The target was a FlgD/Vpr Ig-like domain-containing protein from a Poribacteria bacterium.

Target sequence: MDKIQALDSANLKPDSLTCQPRVFSPKGNAFSTHTTISFTLDQPANVSVKVYNVAGQLVEWMAQQQTFSSGKQAIRWNGRDSDGEVVATGLYIVTVTVGDQRQDKVVNVWNH

Starting nanobody, numbered sequentially along the chain: QVQLVESGGGLVQAGGSLRLSCAASGYTSSIETTGWYRQAPGKERELVAGILWINDSTYYADSVKGRFTISRDNAKNTVYLQMNSLKPEDTAVYYCAALAEDGDPSVYWGQGTQVTVSS

All structures and binding effects described here were computed, and experiments would be needed to confirm them.

The first mutant of the nanobody carried methionine in place of Leu52, in CDR2, and phenylalanine in place of Leu99, in CDR3. Leu52 had rested against the target's Phe31 and Trp110, and Leu99 against its Arg22, Leu91 and Val106. The pair underperformed in silico, so the starting design remained the reference. Met52 kept the same partners, while Phe99 additionally reached target Val23, Val107 and Asn108. Binder Tyr37 lost touch with target Val54, suggesting that the extra bulk disturbed packing elsewhere.

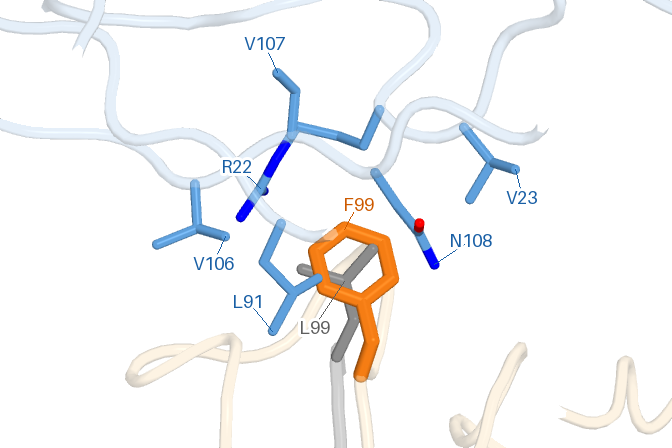
Phenylalanine (orange) in place of Leu99 (gray), with target Arg22, Val23, Leu91, Val106, Val107 and Asn108 in blue. Throughout, dashed lines are the polar contacts of just the one model drawn; the text counts only contacts that most of the models share.

Next came tryptophan in place of Thr33, a CDR1 residue that had hydrogen-bonded to target Asn108. The modelled interaction got stronger, and this mutant became the reference. Trp33 gave up the hydrogen bond but lay against target Leu91, Asn108 and Trp110, while binder Leu99 also reached Asn108. The broad indole ring probably covered this largely hydrophobic patch more fully than threonine could.

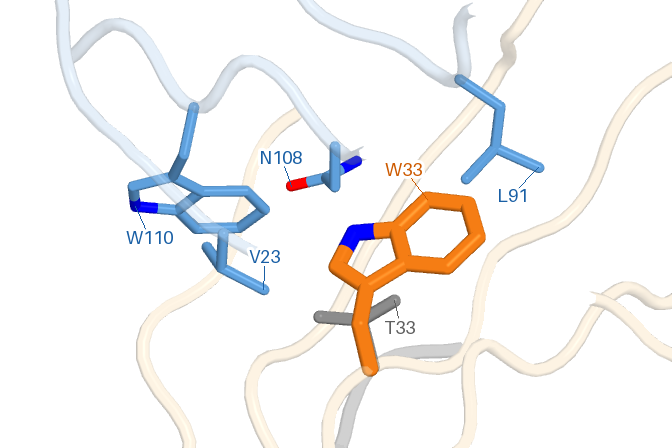
Tryptophan in place of Thr33, beside target Val23, Leu91, Asn108 and Trp110.

Phenylalanine was then put in place of both Leu52, which in the new reference touched target Trp110, and Leu99, which touched target Arg22, Val106 and Asn108. The calculation strongly disfavored the combination. No reliable binding pose emerged, so crowding by the rigid rings was only a possible explanation.

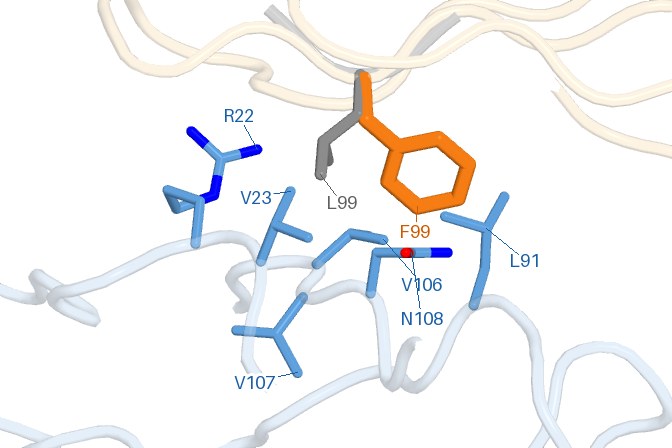
Phenylalanine in place of Leu99, superimposed on the reference pose near target Arg22, Leu91, Val106 and Asn108.

A CDR3 mutant combined valine in place of Ala100 with tyrosine in place of Glu101. The backbone of Ala100 had hydrogen-bonded to target Arg22, which Glu101 only grazed. These changes were predicted to be very harmful. The nanobody could not be placed with confidence, leaving no contacts from which to tell their effects apart.

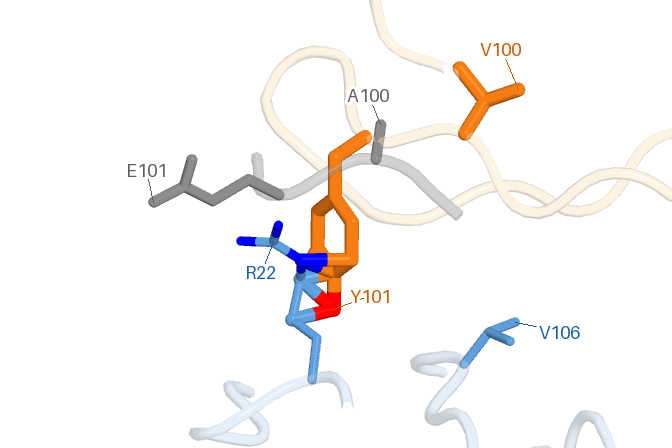
Valine in place of Ala100 and tyrosine in place of Glu101, with target Arg22 and Val106.

Further along the loop, leucine was tried in place of Asp102, which had only marginal contact with target Arg22. The modelled interaction got weaker. Leu102 found no stable partner, although binder Leu52 gained contact with target Val23. A hydrophobic side chain with nothing to cover was probably a poor exchange for a well-solvated carboxylate.

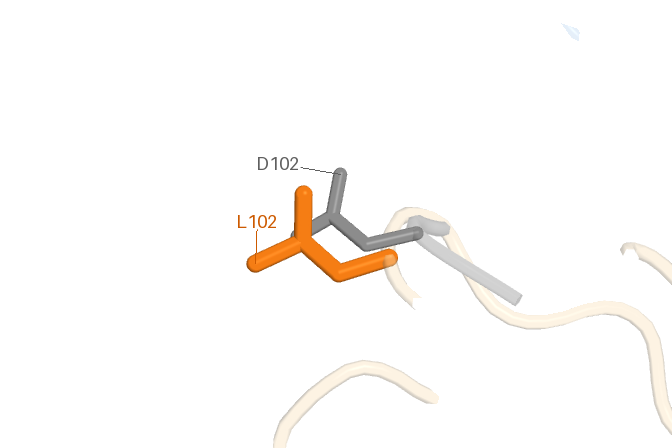
Leucine in place of Asp102, with no target residue near enough to be shown.

Isoleucine in place of Trp33 altered the residue lying against target Leu91, Asn108 and Trp110. This mutant underperformed the reference by a wide margin in silico. Ile33 touched target Val23, Asn108 and Trp110 but no longer reached Leu91. Taken with the threonine comparison, this suggested that the site rewarded the size and flat face of tryptophan beyond hydrophobicity alone.

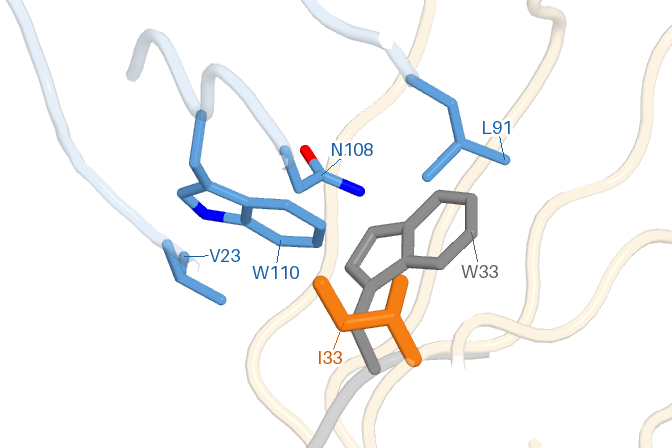
Isoleucine in place of Trp33, among target Val23, Leu91, Asn108 and Trp110.

Proline was introduced in place of Ala100, whose backbone had bonded to target Arg22. The change was predicted to be neutral and was not carried forward. Pro100 preserved the hydrogen bond, as might be expected of an interaction using the carbonyl oxygen, which proline retains.

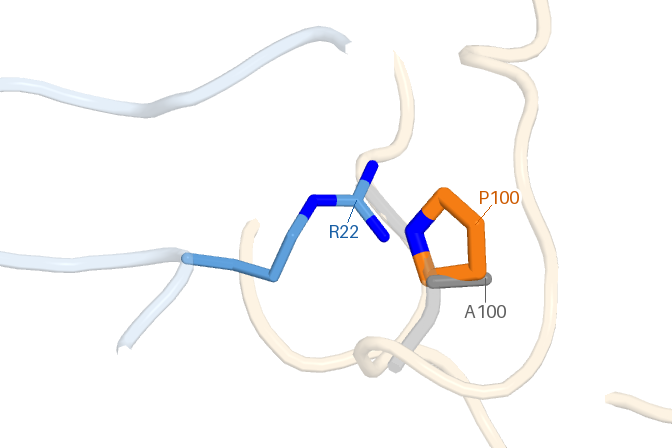
Proline in place of Ala100, next to target Arg22.

In CDR2, isoleucine went in place of Ser57, which had just brushed target Trp110. It was predicted to be strongly deleterious. Ile57 did settle against Trp110, but binder Glu44, Leu99 and Trp109 lost their respective contacts with target Ala55, Asn108 and Leu91. The local gain may have shifted the nanobody at the expense of the wider interface.

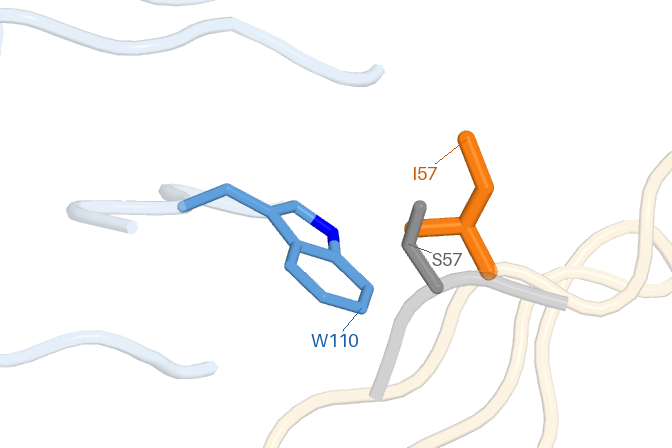
Isoleucine in place of Ser57, beside target Trp110.

Another mutant had tyrosine in place of Leu99 and glutamine in place of the binder's Val107. Both original residues had touched target Val106, and Leu99 also met target Arg22 and Asn108. The pair was heavily disfavored by the calculation and gave no trustworthy pose. Larger, more polar side chains may have suited the surface around Val106 poorly, though neither was tested alone.

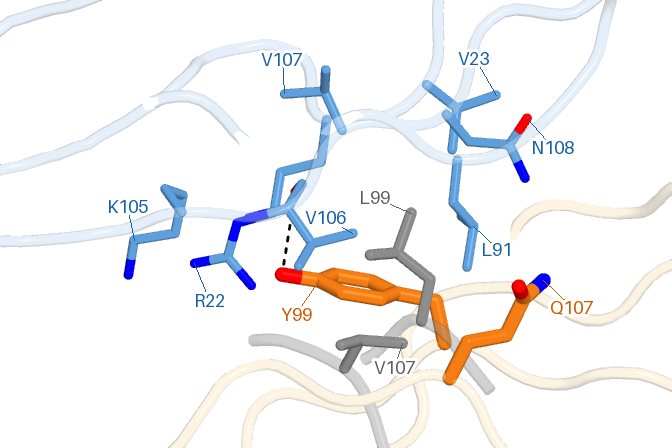
Tyrosine in place of Leu99 and glutamine in place of binder Val107, near target Arg22, Leu91, Lys105 and Val106.

Tyrosine in place of Leu52 was paired with glutamate in place of Gly103. The leucine had contacted target Trp110, and the glycine backbone had hydrogen-bonded to target Lys105. The modelled interaction got much weaker. Tyr52 lay against target Val23 and Phe31 instead of Trp110, Glu103 scarcely reached Lys105, and binder Leu99 lost target Asn108. Either change could have been responsible; placing an acid near the lysine produced no salt bridge.

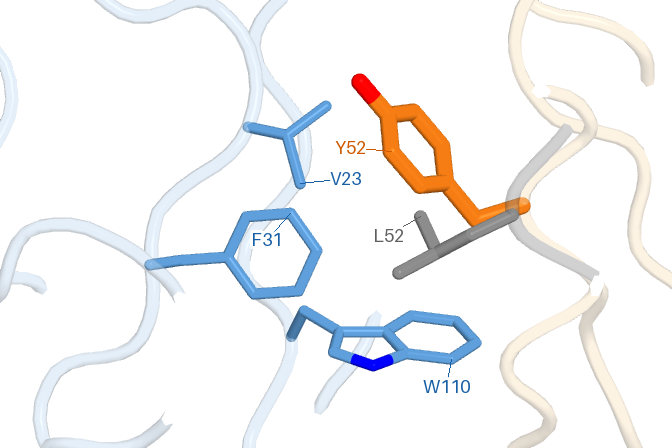
Tyrosine in place of Leu52, with target Val23, Phe31 and Trp110.

Serine was then tested in place of Glu101, at the fringe of contact with target Arg22. This was predicted to be harmless but no improvement, and the reference kept its glutamate. Ser101 likewise only skimmed Arg22, suggesting that the negative charge contributed little at this stage.

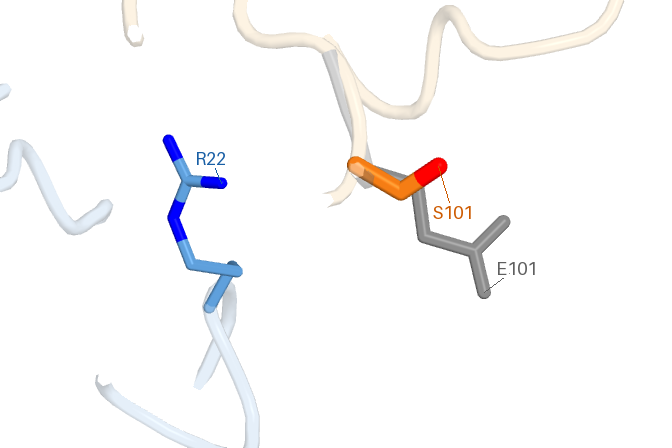
Serine in place of Glu101, near target Arg22.

The same lightly engaged position beside target Arg22 next received isoleucine in place of Glu101. The change was predicted to be highly deleterious, and no dependable pose was found. Given the tolerance for serine, the loop may have needed a polar residue here, or been distorted by a branched one.

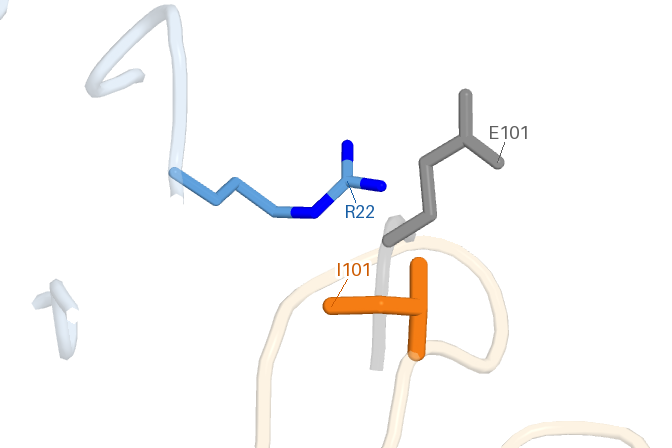
Isoleucine in place of Glu101, near target Arg22.

Arginine in place of Ile54 was combined with glycine in place of Ser106. Ile54 had made no lasting target contact, whereas Ser106 had touched target Lys105 and Val106 and hydrogen-bonded to Arg22 and the Val106 backbone. The mutant outperformed the reference in silico and replaced it. Arg54 lay against target Phe31, and Gly106 kept the backbone bond to Arg22. Binder Pro105 now met target Asp104 and Lys105, and the backbone of binder Thr58 bonded to target His112. A cation against an aromatic ring, a closer-fitting CDR3, or both could have accounted for the gain.

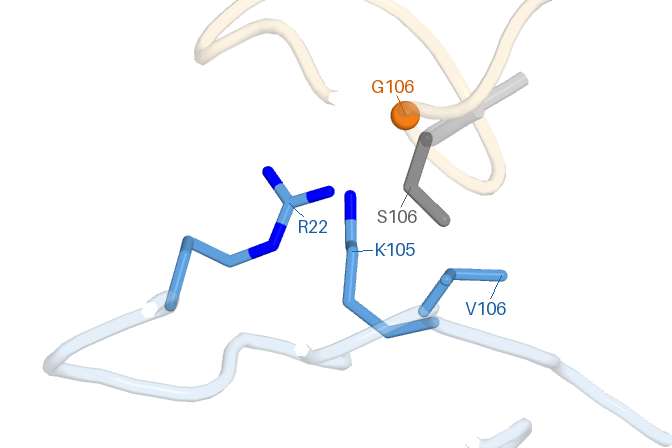
Glycine in place of Ser106, with target Arg22, Lys105 and Val106.

The following mutant had serine in place of Gly106, whose backbone bonded to target Arg22, and threonine in place of binder Val107, which rested on target Val106. Together they were predicted to be very harmful. Ser106 still bonded to Arg22 and Thr107 still touched Val106, but binder Pro105 lost its packing against target Asp104 and Lys105 and its backbone bond to Val106. The cost therefore seemed to lie in displacing a neighboring residue.

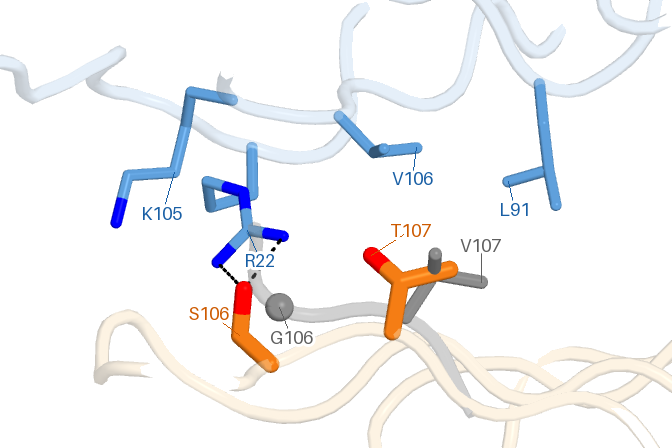
Serine in place of Gly106 and threonine in place of binder Val107, with target Arg22, Leu91, Lys105 and Val106.

Histidine in place of Tyr59 came with glycine in place of the binder's Asp104. The tyrosine had contacted target Thr89 and Trp110, and the aspartate had sat near target Asp15. The calculation favored this mutant, which became the reference. His59 retained the tyrosine's partners, and the Gly104 backbone hydrogen-bonded to target Lys105. Target Arg22 gained a salt bridge with binder Glu101 and contact with binder Glu32, although binder Thr58 lost its bond to target His112 and Pro105 lost some packing. Relief of repulsion between the aspartates was a plausible cause, but histidine's share could not be separated.

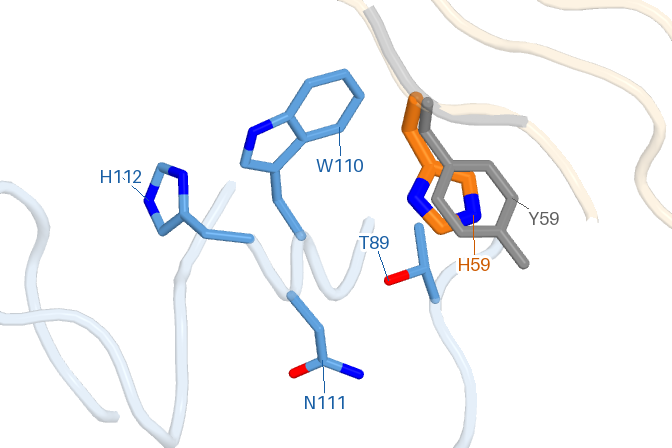
Histidine in place of Tyr59, beside target Thr89, Trp110, Asn111 and His112.

On this background, isoleucine was put in place of Leu99, then touching target Arg22 and Val106. The modelled interaction became far weaker. Ile99 additionally reached target Leu91, Val107 and Asn108, and binder His59 bonded to target His112. However, target Arg22 lost its contact with binder Glu32 and its bond to the Ala100 backbone, and binder Pro105 parted from target Asp104. Branching closer to the backbone probably altered how CDR3 sat.

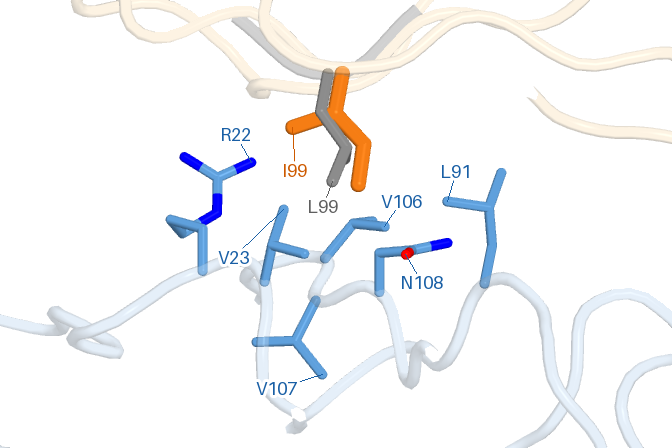
Isoleucine in place of Leu99, among target Arg22, Leu91, Val106, Val107 and Asn108.

Isoleucine in place of Leu99 was also combined with valine in place of Thr58. The leucine had met target Arg22 and Val106, while the threonine hardly reached target Trp110. In silico, the mutant underperformed markedly. Ile99 made the same contacts as before, and Val58 only grazed target Trp110 and His112. These contacts did not explain the loss, although the preceding mutant pointed to isoleucine.

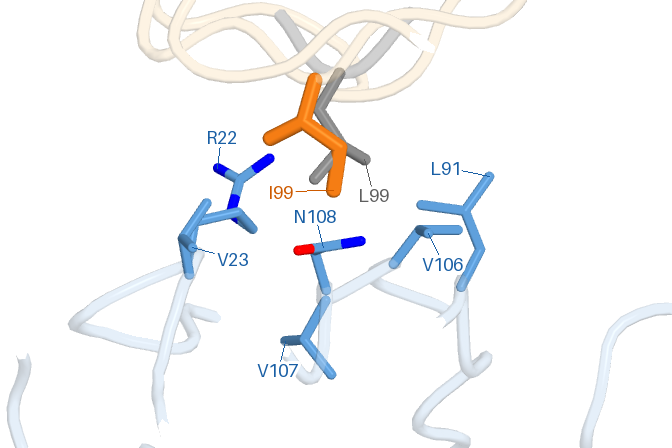
Isoleucine in place of Leu99 in the double mutant, with target Arg22, Val23, Leu91 and Val106.

Isoleucine in place of Ser57, at the edge of target Trp110, was joined by threonine in place of Pro105, which had touched target Asp104 and paired with the backbone of target Val106. The combination was predicted to be deleterious. Thr105 preserved these interactions and Ile57 leaned on Trp110, so the contacts offered no clear cause, though Ile57 had already been disfavored alone.

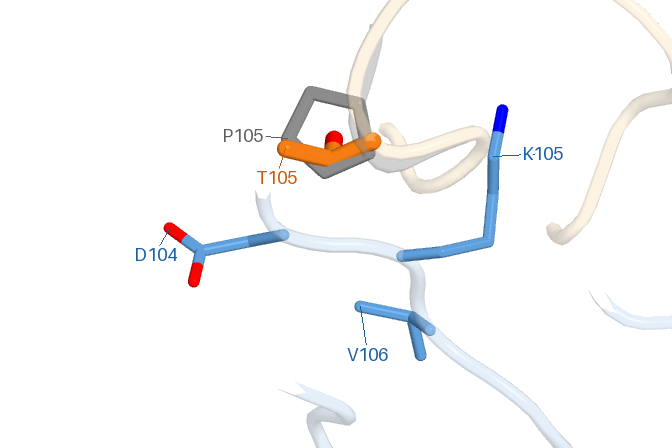
Threonine in place of Pro105, alongside target Asp104, Lys105 and Val106.

Glutamate in place of Leu52 was tested with aspartate in place of Glu101. Leu52 had nestled among target Val23, Phe31 and Trp110, and Glu101 had formed the salt bridge to target Arg22. This pair was strongly disfavored by the calculation. Glu52 made only glancing contact with Val23, as did Asp101 with Arg22, which formed a salt bridge with binder Glu32 instead. Binder Trp33 lost target Asn108, and binder Tyr37 lost target Val54. A charge probably suited the hydrophobic patch poorly, and aspartate may have been too short for the bridge.

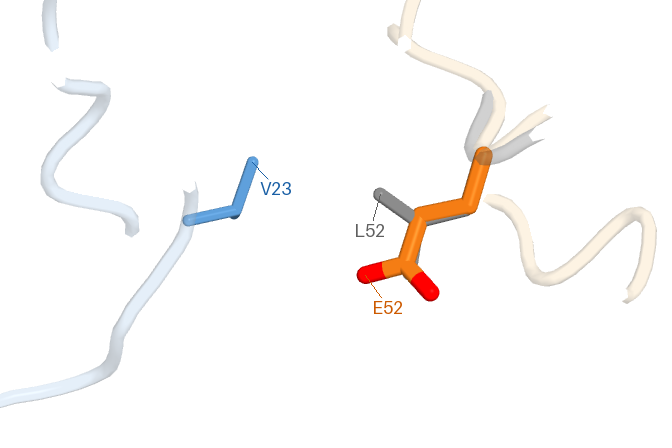
Glutamate in place of Leu52 near target Val23, with the reference nanobody superimposed on the mutant's pose.

The best design was thus the reference carrying Trp33, Arg54, His59, Gly104 and Gly106. It far outperformed the starting nanobody in silico, and its interface was predicted with confidence.

Final sequence: QVQLVESGGGLVQAGGSLRLSCAASGYTSSIEWTGWYRQAPGKERELVAGILWRNDSTHYADSVKGRFTISRDNAKNTVYLQMNSLKPEDTAVYYCAALAEDGGPGVYWGQGTQVTVSS

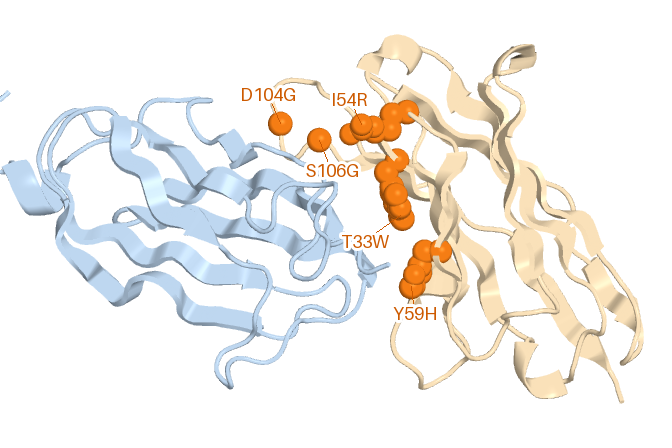
The final complex, with the target in pale blue, the nanobody in pale orange and side chains that differ from the start as orange spheres.

Overall, the predictions favored a binder that covered the target's Val23, Phe31, Leu91 and Trp110 with well-fitted hydrophobic side chains, namely tryptophan at position 33 and leucine at 52. Arginine at 54 and histidine at 59 flanked these, although each was favored only as part of a pair. Framework residues Tyr37, Glu44, Leu47 and Trp109 extended the interface across target Val54, Ala55, Thr89 and Leu91.

In CDR3, the calculation favored leucine at 99 and valine at 107 against target Val106, glutamate at 101 near target Arg22, and glycines at 104 and 106 in a loop whose backbone bonded to target Arg22, Lys105 and Val106. It disfavored every mutant that replaced Leu52 or Leu99, as well as aliphatic side chains at binder positions 57, 101 and 102, and an acid near target Asp15 also appeared best avoided. Added contacts were a poor guide to predicted binding when they came at the expense of the existing fit.